Student: The site on this bacterial laforin-type dual-specificity phosphatase mixes hydrophobic side chains, exposed loop backbone and several arginines. How does a small helical binder satisfy all of them?

The target sequence is: MDDASRILPTLFIGRAPATAADVAGLKRRGISAVLSLQTDDDLAALGLSWNRLEEWYRAAAIAAHRLPIDDWSAQAMIARLDQAVQALDRLLAAGHTVYLHCTAGVNRSPSVALGYLRQVKKEPLGRALRRITRSRPQAAPYPDVLGVLR

The starting minibinder is: QKEEFYELYQEFMEALDEFLAEKKGAKGIDEETLKKFWEEFKKKNKGKSSLDMKKIKEYFEVFAEDYLE

Folding the sequences together gives this model.
Amino acid sequence: MDDASRILPTLFIGRAPATAADVAGLKRRGISAVLSLQTDDDLAALGLSWNRLEEWYRAAAIAAHRLPIDDWSAQAMIARLDQAVQALDRLLAAGHTVYLHCTAGVNRSPSVALGYLRQVKKEPLGRALRRITRSRPQAAPYPDVLGVLR
Amino acid sequence: QKEEFYELYQEFMEALDEFLAEKKGAKGIDEETLKKFWEEFKKKNKGKSSLDMKKIKEYFEVFAEDYLE
């Protein structure tokens, strides 16, 4: 996976894997768990299904988890933000190196990563945002998420 | 339309990175210097959507909180 950005020693964010080679690339980076924010509609638009992804993750010995959040909706993101941050925290606290992703790695997964840094790691919001955007310049947490986290 | 916003966002992030690199090692960038950066960014991007510029300003304000004296 050439489009995966390291945010913390054990946390990566980026675009959705779309091939078995992408999943193998995640394994080579030391990823042991994935938290996918993609909906079934997101997967179908890419010609994928969760069952097929699960086969690739199983073959790579990567624990696969989902928390679907509708694309292009800051409201949907805000409604599930706390739940997503908690799911991420559980995986990291369990000792996983986690790949947190959505489809493009631009809005949804950066929003959850920002929430994690702010709410769990207790970083000042500006520092948390800089940490994300220095590693992934295309990352743009939803502006409404910035408001909620201030 | 979305592509225009993200192109503007990338231009902002590049401009910000260049600005911060020029100030490396300096803490407490004063408010006047940050304001000048933002005003020059706005000037360079006259004609862009006012809504898009408001969104970019939200990111700028969050970043600026870490550098203000």

Tutor: It approaches with its first and third helices. All structures and binding effects here are computational predictions, with no experimental measurements behind them. Residues numbered up to 69 in this discussion are the binder's, and higher numbers are the target's.

Student: Tyr59, in the third helix, rests on Ala140, Pro143 and Leu146 and hydrogen-bonds to the backbone of Pro141. What happens to binding with Tyr59→Phe?

Tutor: Predicted binding drops sharply, and no reliable bound arrangement emerges. Phenylalanine keeps the ring but lacks the hydroxyl, so that hydrogen bond probably matters a great deal.

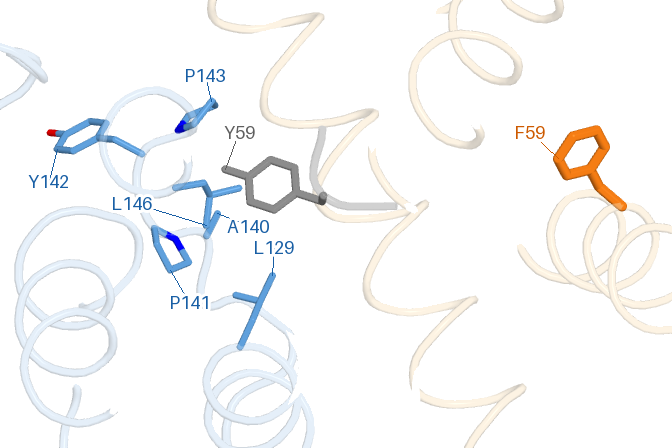
Tyr59→Phe overlaid on the earlier pose near Pro141 and Pro143, with the old side chain gray, the new one orange and target residues blue. Here and below, any dashes link polar atoms that lie close in one sampled model; the text follows the consensus of the predictions, so the two can differ.

Student: Next door, Glu58 only grazes Pro143 and Leu146. What does Glu58→Gly do to the strength of the complex?

Tutor: Nothing notable is predicted. Glycine just brushes Leu146, and Tyr59 loses its contact with Ala140. The glutamate apparently contributes little, and the starting design stays.

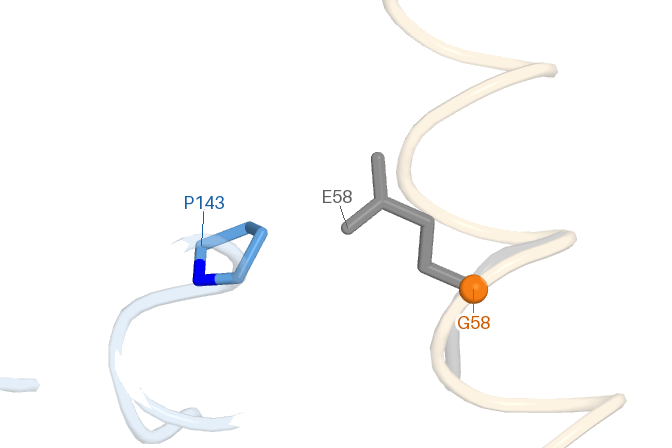
Glu58→Gly beside the target's Pro143.

Student: Tyr9, in the first helix, lies against Ala139 and Ala140 and hydrogen-bonds to the Ala139 backbone. True or false: the Tyr9→Ile candidate binds about as well as the start.

Tutor: False; it is predicted to bind worse. Isoleucine keeps Ala140 but loses Ala139, while several contacts elsewhere come and go. A shorter side chain with no hydroxyl probably cannot serve this stretch of backbone.

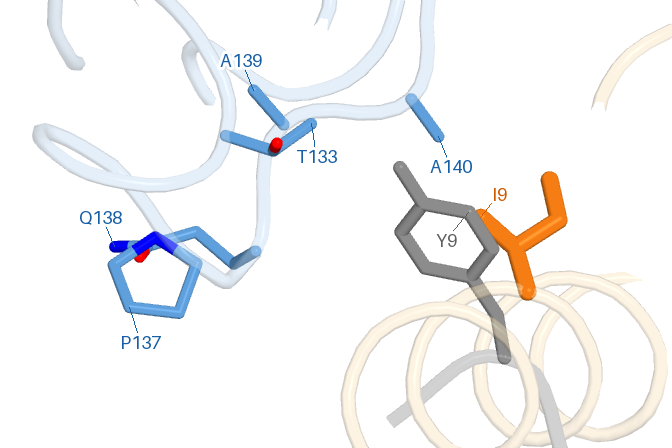
Tyr9→Ile beside Ala139 and Ala140.

Student: Back to Tyr59, with its packing and its bond to Pro141. Is Tyr59→Lys worse at binding?

Tutor: Yes, far worse in the prediction, with no dependable placement on the target. Lysine can donate hydrogen bonds, but it offers a flexible, charged chain where the surroundings seem to favor a flat ring.

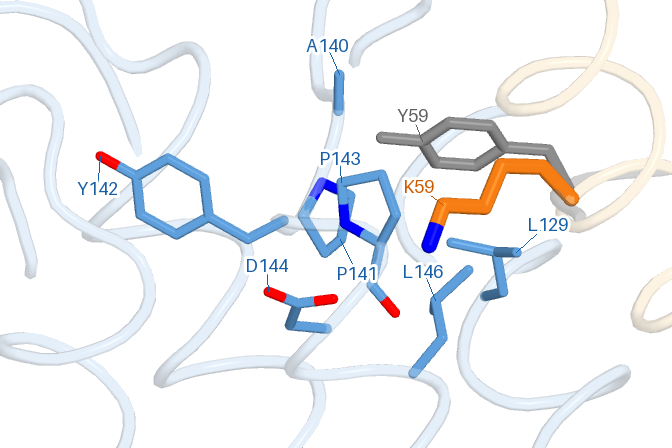
Tyr59→Lys superimposed on the earlier pose, near Pro141, Pro143 and Leu146.

Student: Gln10 hydrogen-bonds to the backbone of Pro137, and Lys55 leans on Pro143. Can Gln10→Ile together with Lys55→Met be regarded as beneficial?

Tutor: No, the pair is predicted to be highly detrimental, leaving the bound position uncertain. Isoleucine cannot make glutamine's hydrogen bond, and methionine removes a charge, but their effects cannot be separated.

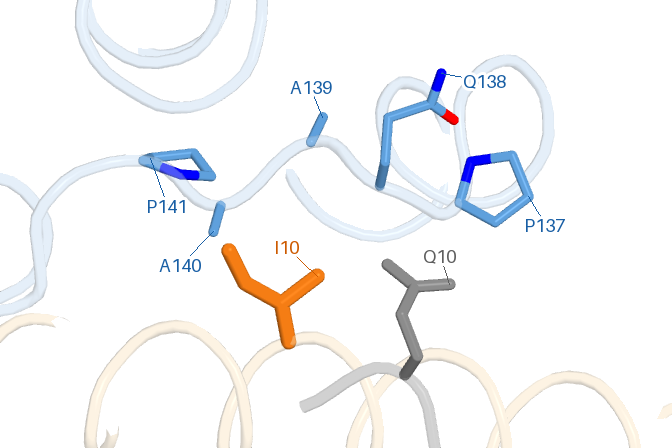
Gln10→Ile overlaid on the earlier pose, beside the loop from Pro137 to Pro141.

Student: Tyr6 touches Val106 and hydrogen-bonds to Asn107. With Tyr6→Met, would the binder hold on more firmly?

Tutor: Yes, it is expected to. Methionine settles against Ala140 in place of those contacts. A slimmer hydrophobic side chain may fit better between the target's loops, even at the cost of a hydrogen bond. This becomes the best design so far, and Met6 carries forward.

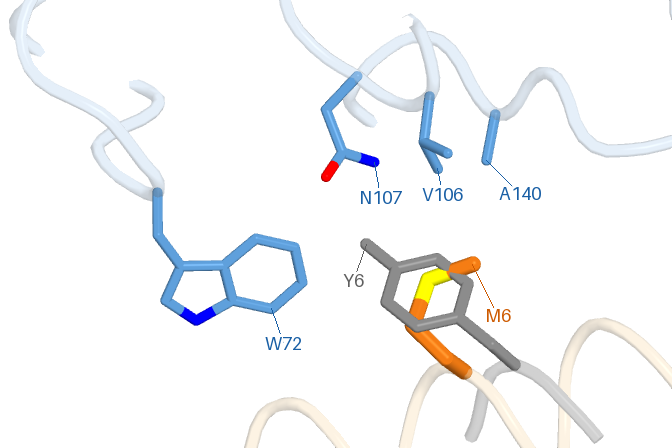
Tyr6→Met among Val106, Asn107 and Ala140.

Student: Near the start of that helix, Lys2 lies against Trp72. Suppose we introduce Lys2→Glu: what happens?

Tutor: Modelled binding decreases. Glutamate still touches Trp72, so charge is the likelier cause. It brings a negative group near Asp71 and gives up any attraction between a cation and the tryptophan ring.

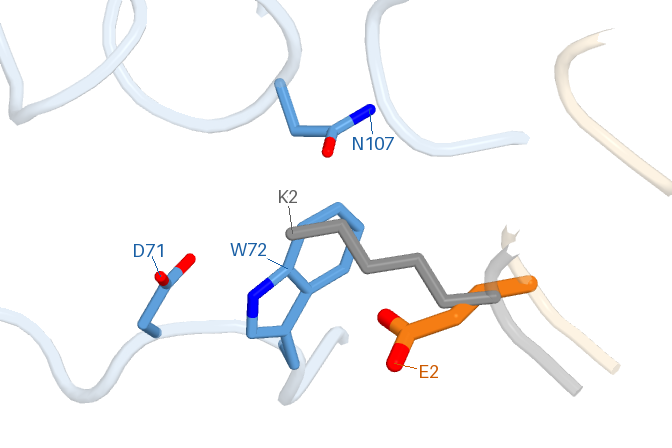
Lys2→Glu near Asp71, Trp72 and Asn107.

Student: Met13 sits against Thr133. How does Met13→Tyr affect the complex?

Tutor: It weakens it greatly, according to the prediction. Yet tyrosine keeps the Thr133 contact, adds a hydrogen bond to its backbone and reaches Pro137. Those contacts don't explain the loss, though the rigid ring may be awkward to accommodate.

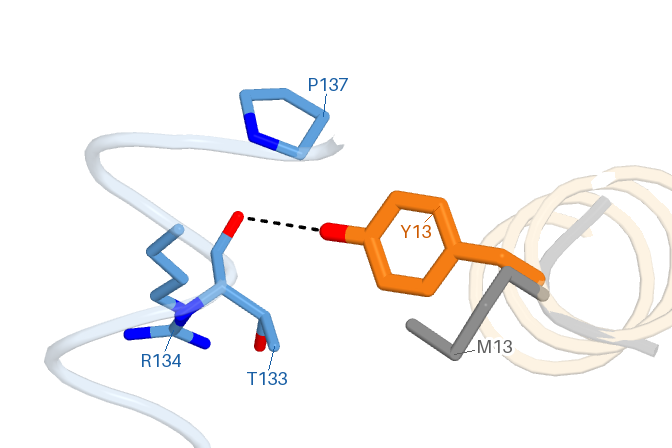
Met13→Tyr beside Thr133, Arg134 and Pro137.

Student: Met6 touches Ala140, while Tyr59 bonds to Pro141 and rests on Pro143 and Leu146. My claim is that Met6→Ser with Tyr59→Phe leaves binding about equal. True or false?

Tutor: False; predicted binding is far worse, with no convincing complex. Tyr59→Phe was very damaging alone and could account for this, so we learn little about serine at position 6.

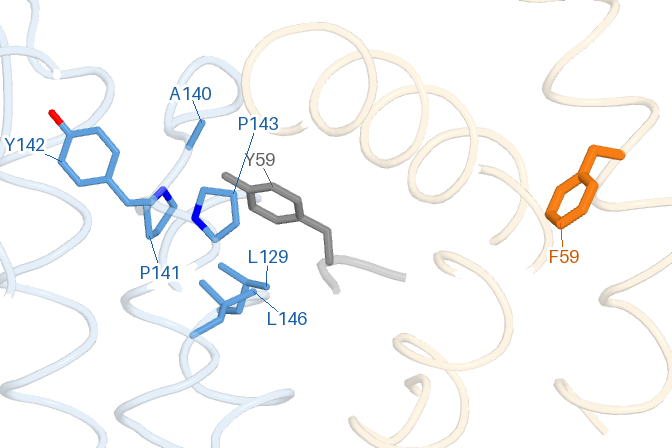
Tyr59→Phe laid onto the earlier pose, near Ala140, Pro141 and Pro143.

Student: In the third helix, Val62 nestles against Leu125, Leu129 and Leu146. Asp66 touches Gly126 and Arg127 and forms a salt bridge with Arg130. Is the candidate with Val62→Arg and Asp66→Glu worse?

Tutor: Yes, it is predicted to be much worse, and its position on the target is unresolved. Forcing a large charged group among three leucines is the likelier problem, since glutamate preserves aspartate's charge, but neither substitution is tested alone.

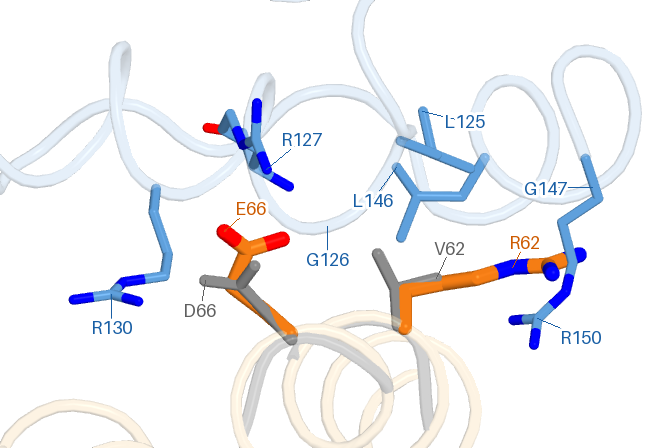
Val62→Arg and Asp66→Glu superimposed on the earlier pose, near Leu125, Arg127, Arg130 and Leu146.

Student: Return to Lys2, lying against Trp72. Does Lys2→Arg count as beneficial?

Tutor: Yes, the prediction favors it. Arginine keeps Trp72 and adds a salt bridge with Asp71 and a hydrogen bond to Asn107. Its broad, positive guanidinium group can plausibly serve several partners at once, which also fits glutamate's poorer showing. The best design so far now carries Arg2 and Met6.

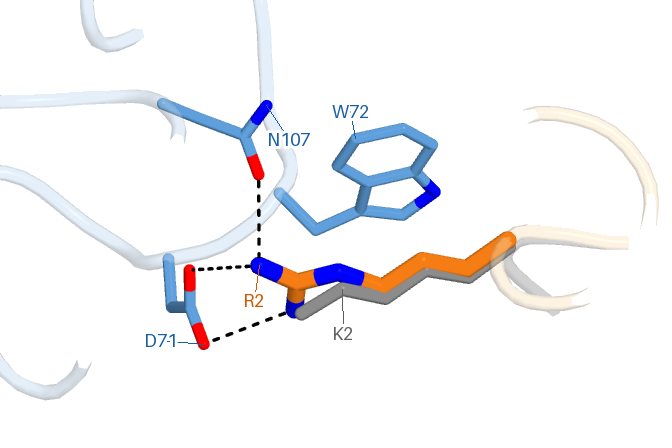
Lys2→Arg among Asp71, Trp72 and Asn107.

Student: Leu16, in the first helix, has no lasting contact with the target. Would Leu16→Ala give a firmer hold?

Tutor: No, a far looser one is predicted, with no trustworthy bound arrangement. Target contacts can't explain that. Leucine may support the packing of the binder's own helices, which have to present the interface correctly.

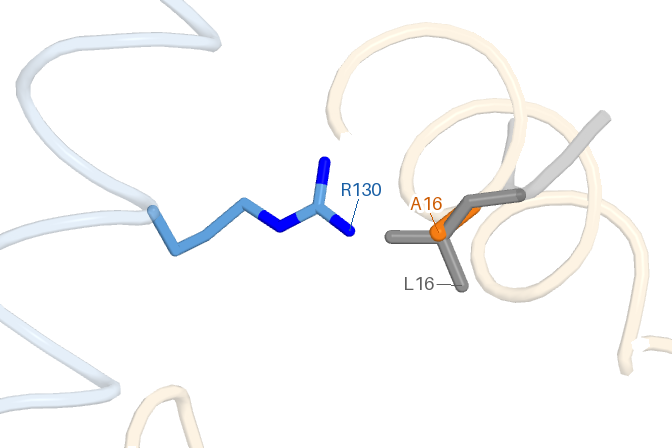
Leu16→Ala overlaid on the earlier pose, with the target's Arg130.

Student: Gln1, at the binder's tip, has no regular partner on the target either. What happens with Gln1→Ser?

Tutor: Predicted binding stays put. Serine finds no steady partner, and an exposed chain end probably accepts either polar residue. Gln1 remains.

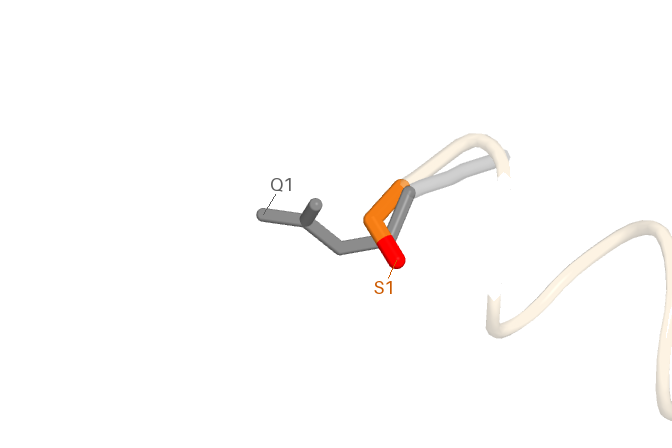
Gln1→Ser, with no target residue near enough to draw.

Student: Tyr59 still bonds to the Pro141 backbone and lies on Pro143 and Leu146. What does Tyr59→Glu do to the complex?

Tutor: It severely weakens the modelled binding, and no clear placement is found. Charged glutamate has neither a ring nor a hydrogen to donate to a backbone carbonyl. Taken with phenylalanine and lysine, this suggests that the position needs ring and hydroxyl together.

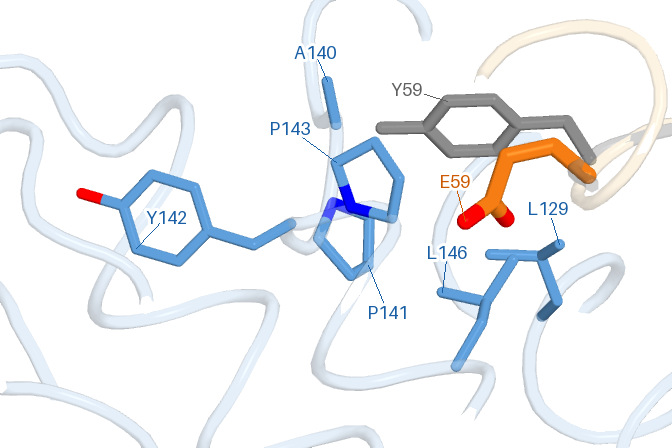
Tyr59→Glu laid onto the earlier pose, near Pro141, Pro143 and Leu146.

Student: Glu58 skims Leu146 and Arg150, and Asp66 lies against Gly126 and Arg127. True or false: Glu58→Ile with Asp66→Tyr binds about as well as the best design so far.

Tutor: False; it is predicted to bind better. Ile58 sits against Pro143 and Leu146, while Tyr66 covers Gly126, Arg127 and Arg130. Val62 also gains contact with Arg150, and Tyr67 stops packing against Arg130. Isoleucine probably extends the hydrophobic contact, and an aromatic ring can lie well over glycine and alongside arginines. The credit belongs to the pair, and both join Arg2 and Met6 in the best design so far.

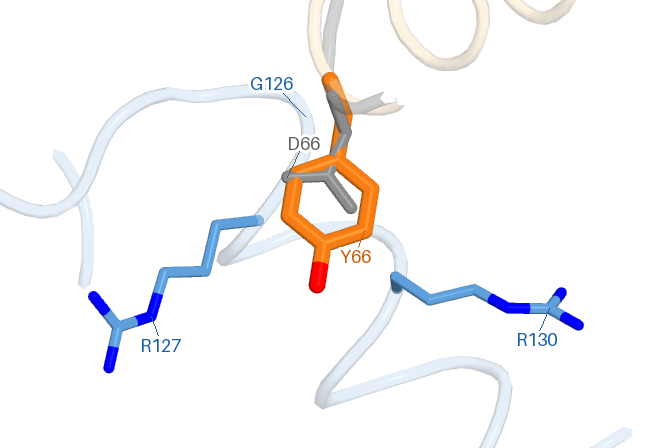
Asp66→Tyr beside Gly126, Arg127 and Arg130.

Student: Asp17, in the first helix, forms a salt bridge with Arg130, and the terminal Glu69 has no consistent target contact. Is Asp17→Asn with Glu69→Gln worse?

Tutor: No, it is predicted to be equivalent. Asn17 hydrogen-bonds to Arg130, and Gln69 lightly brushes Pro124. A neutral polar partner may be enough for the arginine here. Neither substitution is kept.

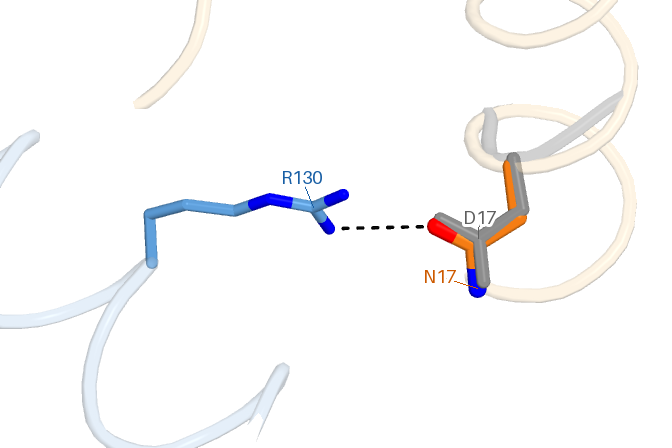
Asp17→Asn beside Arg130.

Student: In the best design so far, Met6 touches both Val106 and Ala140. Can Met6→Leu be considered helpful?

Tutor: No, it is inconsequential for predicted binding. Leucine keeps Val106 but not Ala140, and the binder's Phe5 loses contact with Trp72. Either medium-sized hydrophobic side chain seems to fill the space adequately, so Met6 stays.

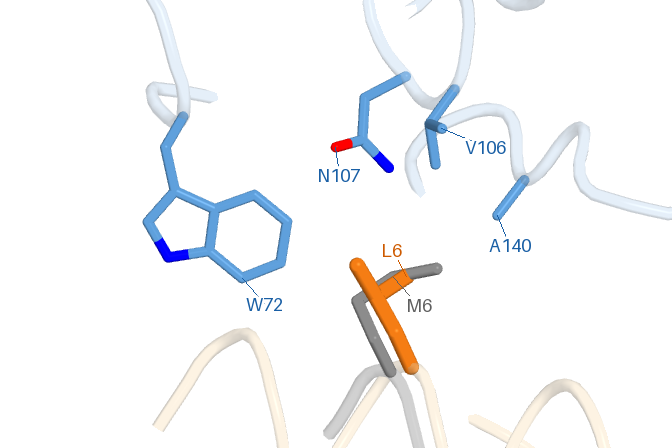
Met6→Leu among Trp72, Val106, Asn107 and Ala140.

Student: Arg2 engages Asp71, Trp72 and Asn107, and Val62 touches Leu125, Leu129, Leu146 and Arg150. Would Arg2→Tyr with Val62→Gln hold the target more firmly?

Tutor: No, much less firmly in the prediction, which yields no credible bound position. Tyrosine cannot form the salt bridge, and glutamine brings a polar amide among the leucines. Either or both could be responsible.

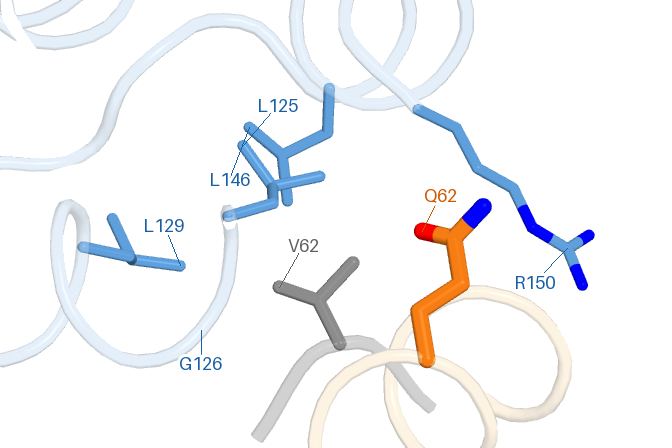
Val62→Gln superimposed on the earlier pose, near Leu125, Leu129, Leu146 and Arg150.

Student: Which design comes out best overall?

Tutor: The one with Lys2→Arg, Tyr6→Met, Glu58→Ile and Asp66→Tyr. It is predicted to bind far better than the start, with a confidently modelled interface.

Its sequence is: QREEFMELYQEFMEALDEFLAEKKGAKGIDEETLKKFWEEFKKKNKGKSSLDMKKIKIYFEVFAEYYLE

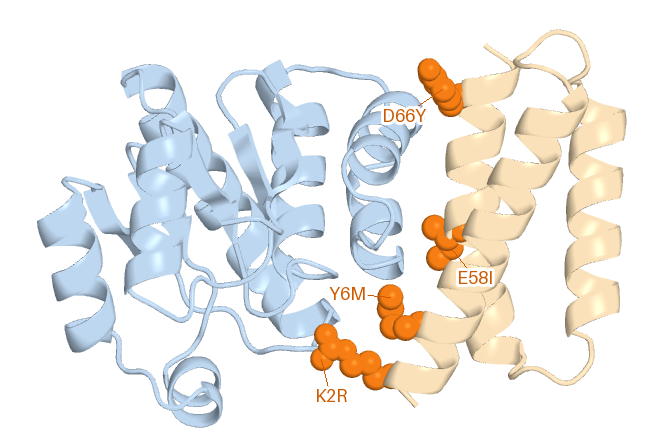
The whole final complex, with the target pale blue, the binder pale orange and side chains that differ from the start as orange spheres.

Student: So what does this target want from a binder?

Tutor: The predictions favor two tyrosines that combine packing with hydrogen bonds to the target's loop backbone: Tyr59 at Pro141 and Tyr9 at Ala139. Beside them, they favor hydrophobic cover for the leucine patch, with Val62 against Leu125, Leu129 and Leu146, and Phe63 against Leu129. Ile58 on Pro143 and Leu146 and Tyr66 over Gly126 and the neighboring arginines are favored as a pair.

In the first helix, they favor arginine at position 2, facing Asp71, Trp72 and Asn107, and methionine or leucine at position 6. Around the edge, Asp17 and Tyr67 give Arg130 polar partners, and Glu61 and Glu65 pair with Arg150, though the need for those charges is not established.

The predictions argue against replacing either anchoring tyrosine, putting a negative charge at position 2, placing a bulky ring at position 13, or shrinking Leu16, even though it makes no steady target contact. Polar or charged residues at position 62 also look risky, although that evidence comes only from paired substitutions.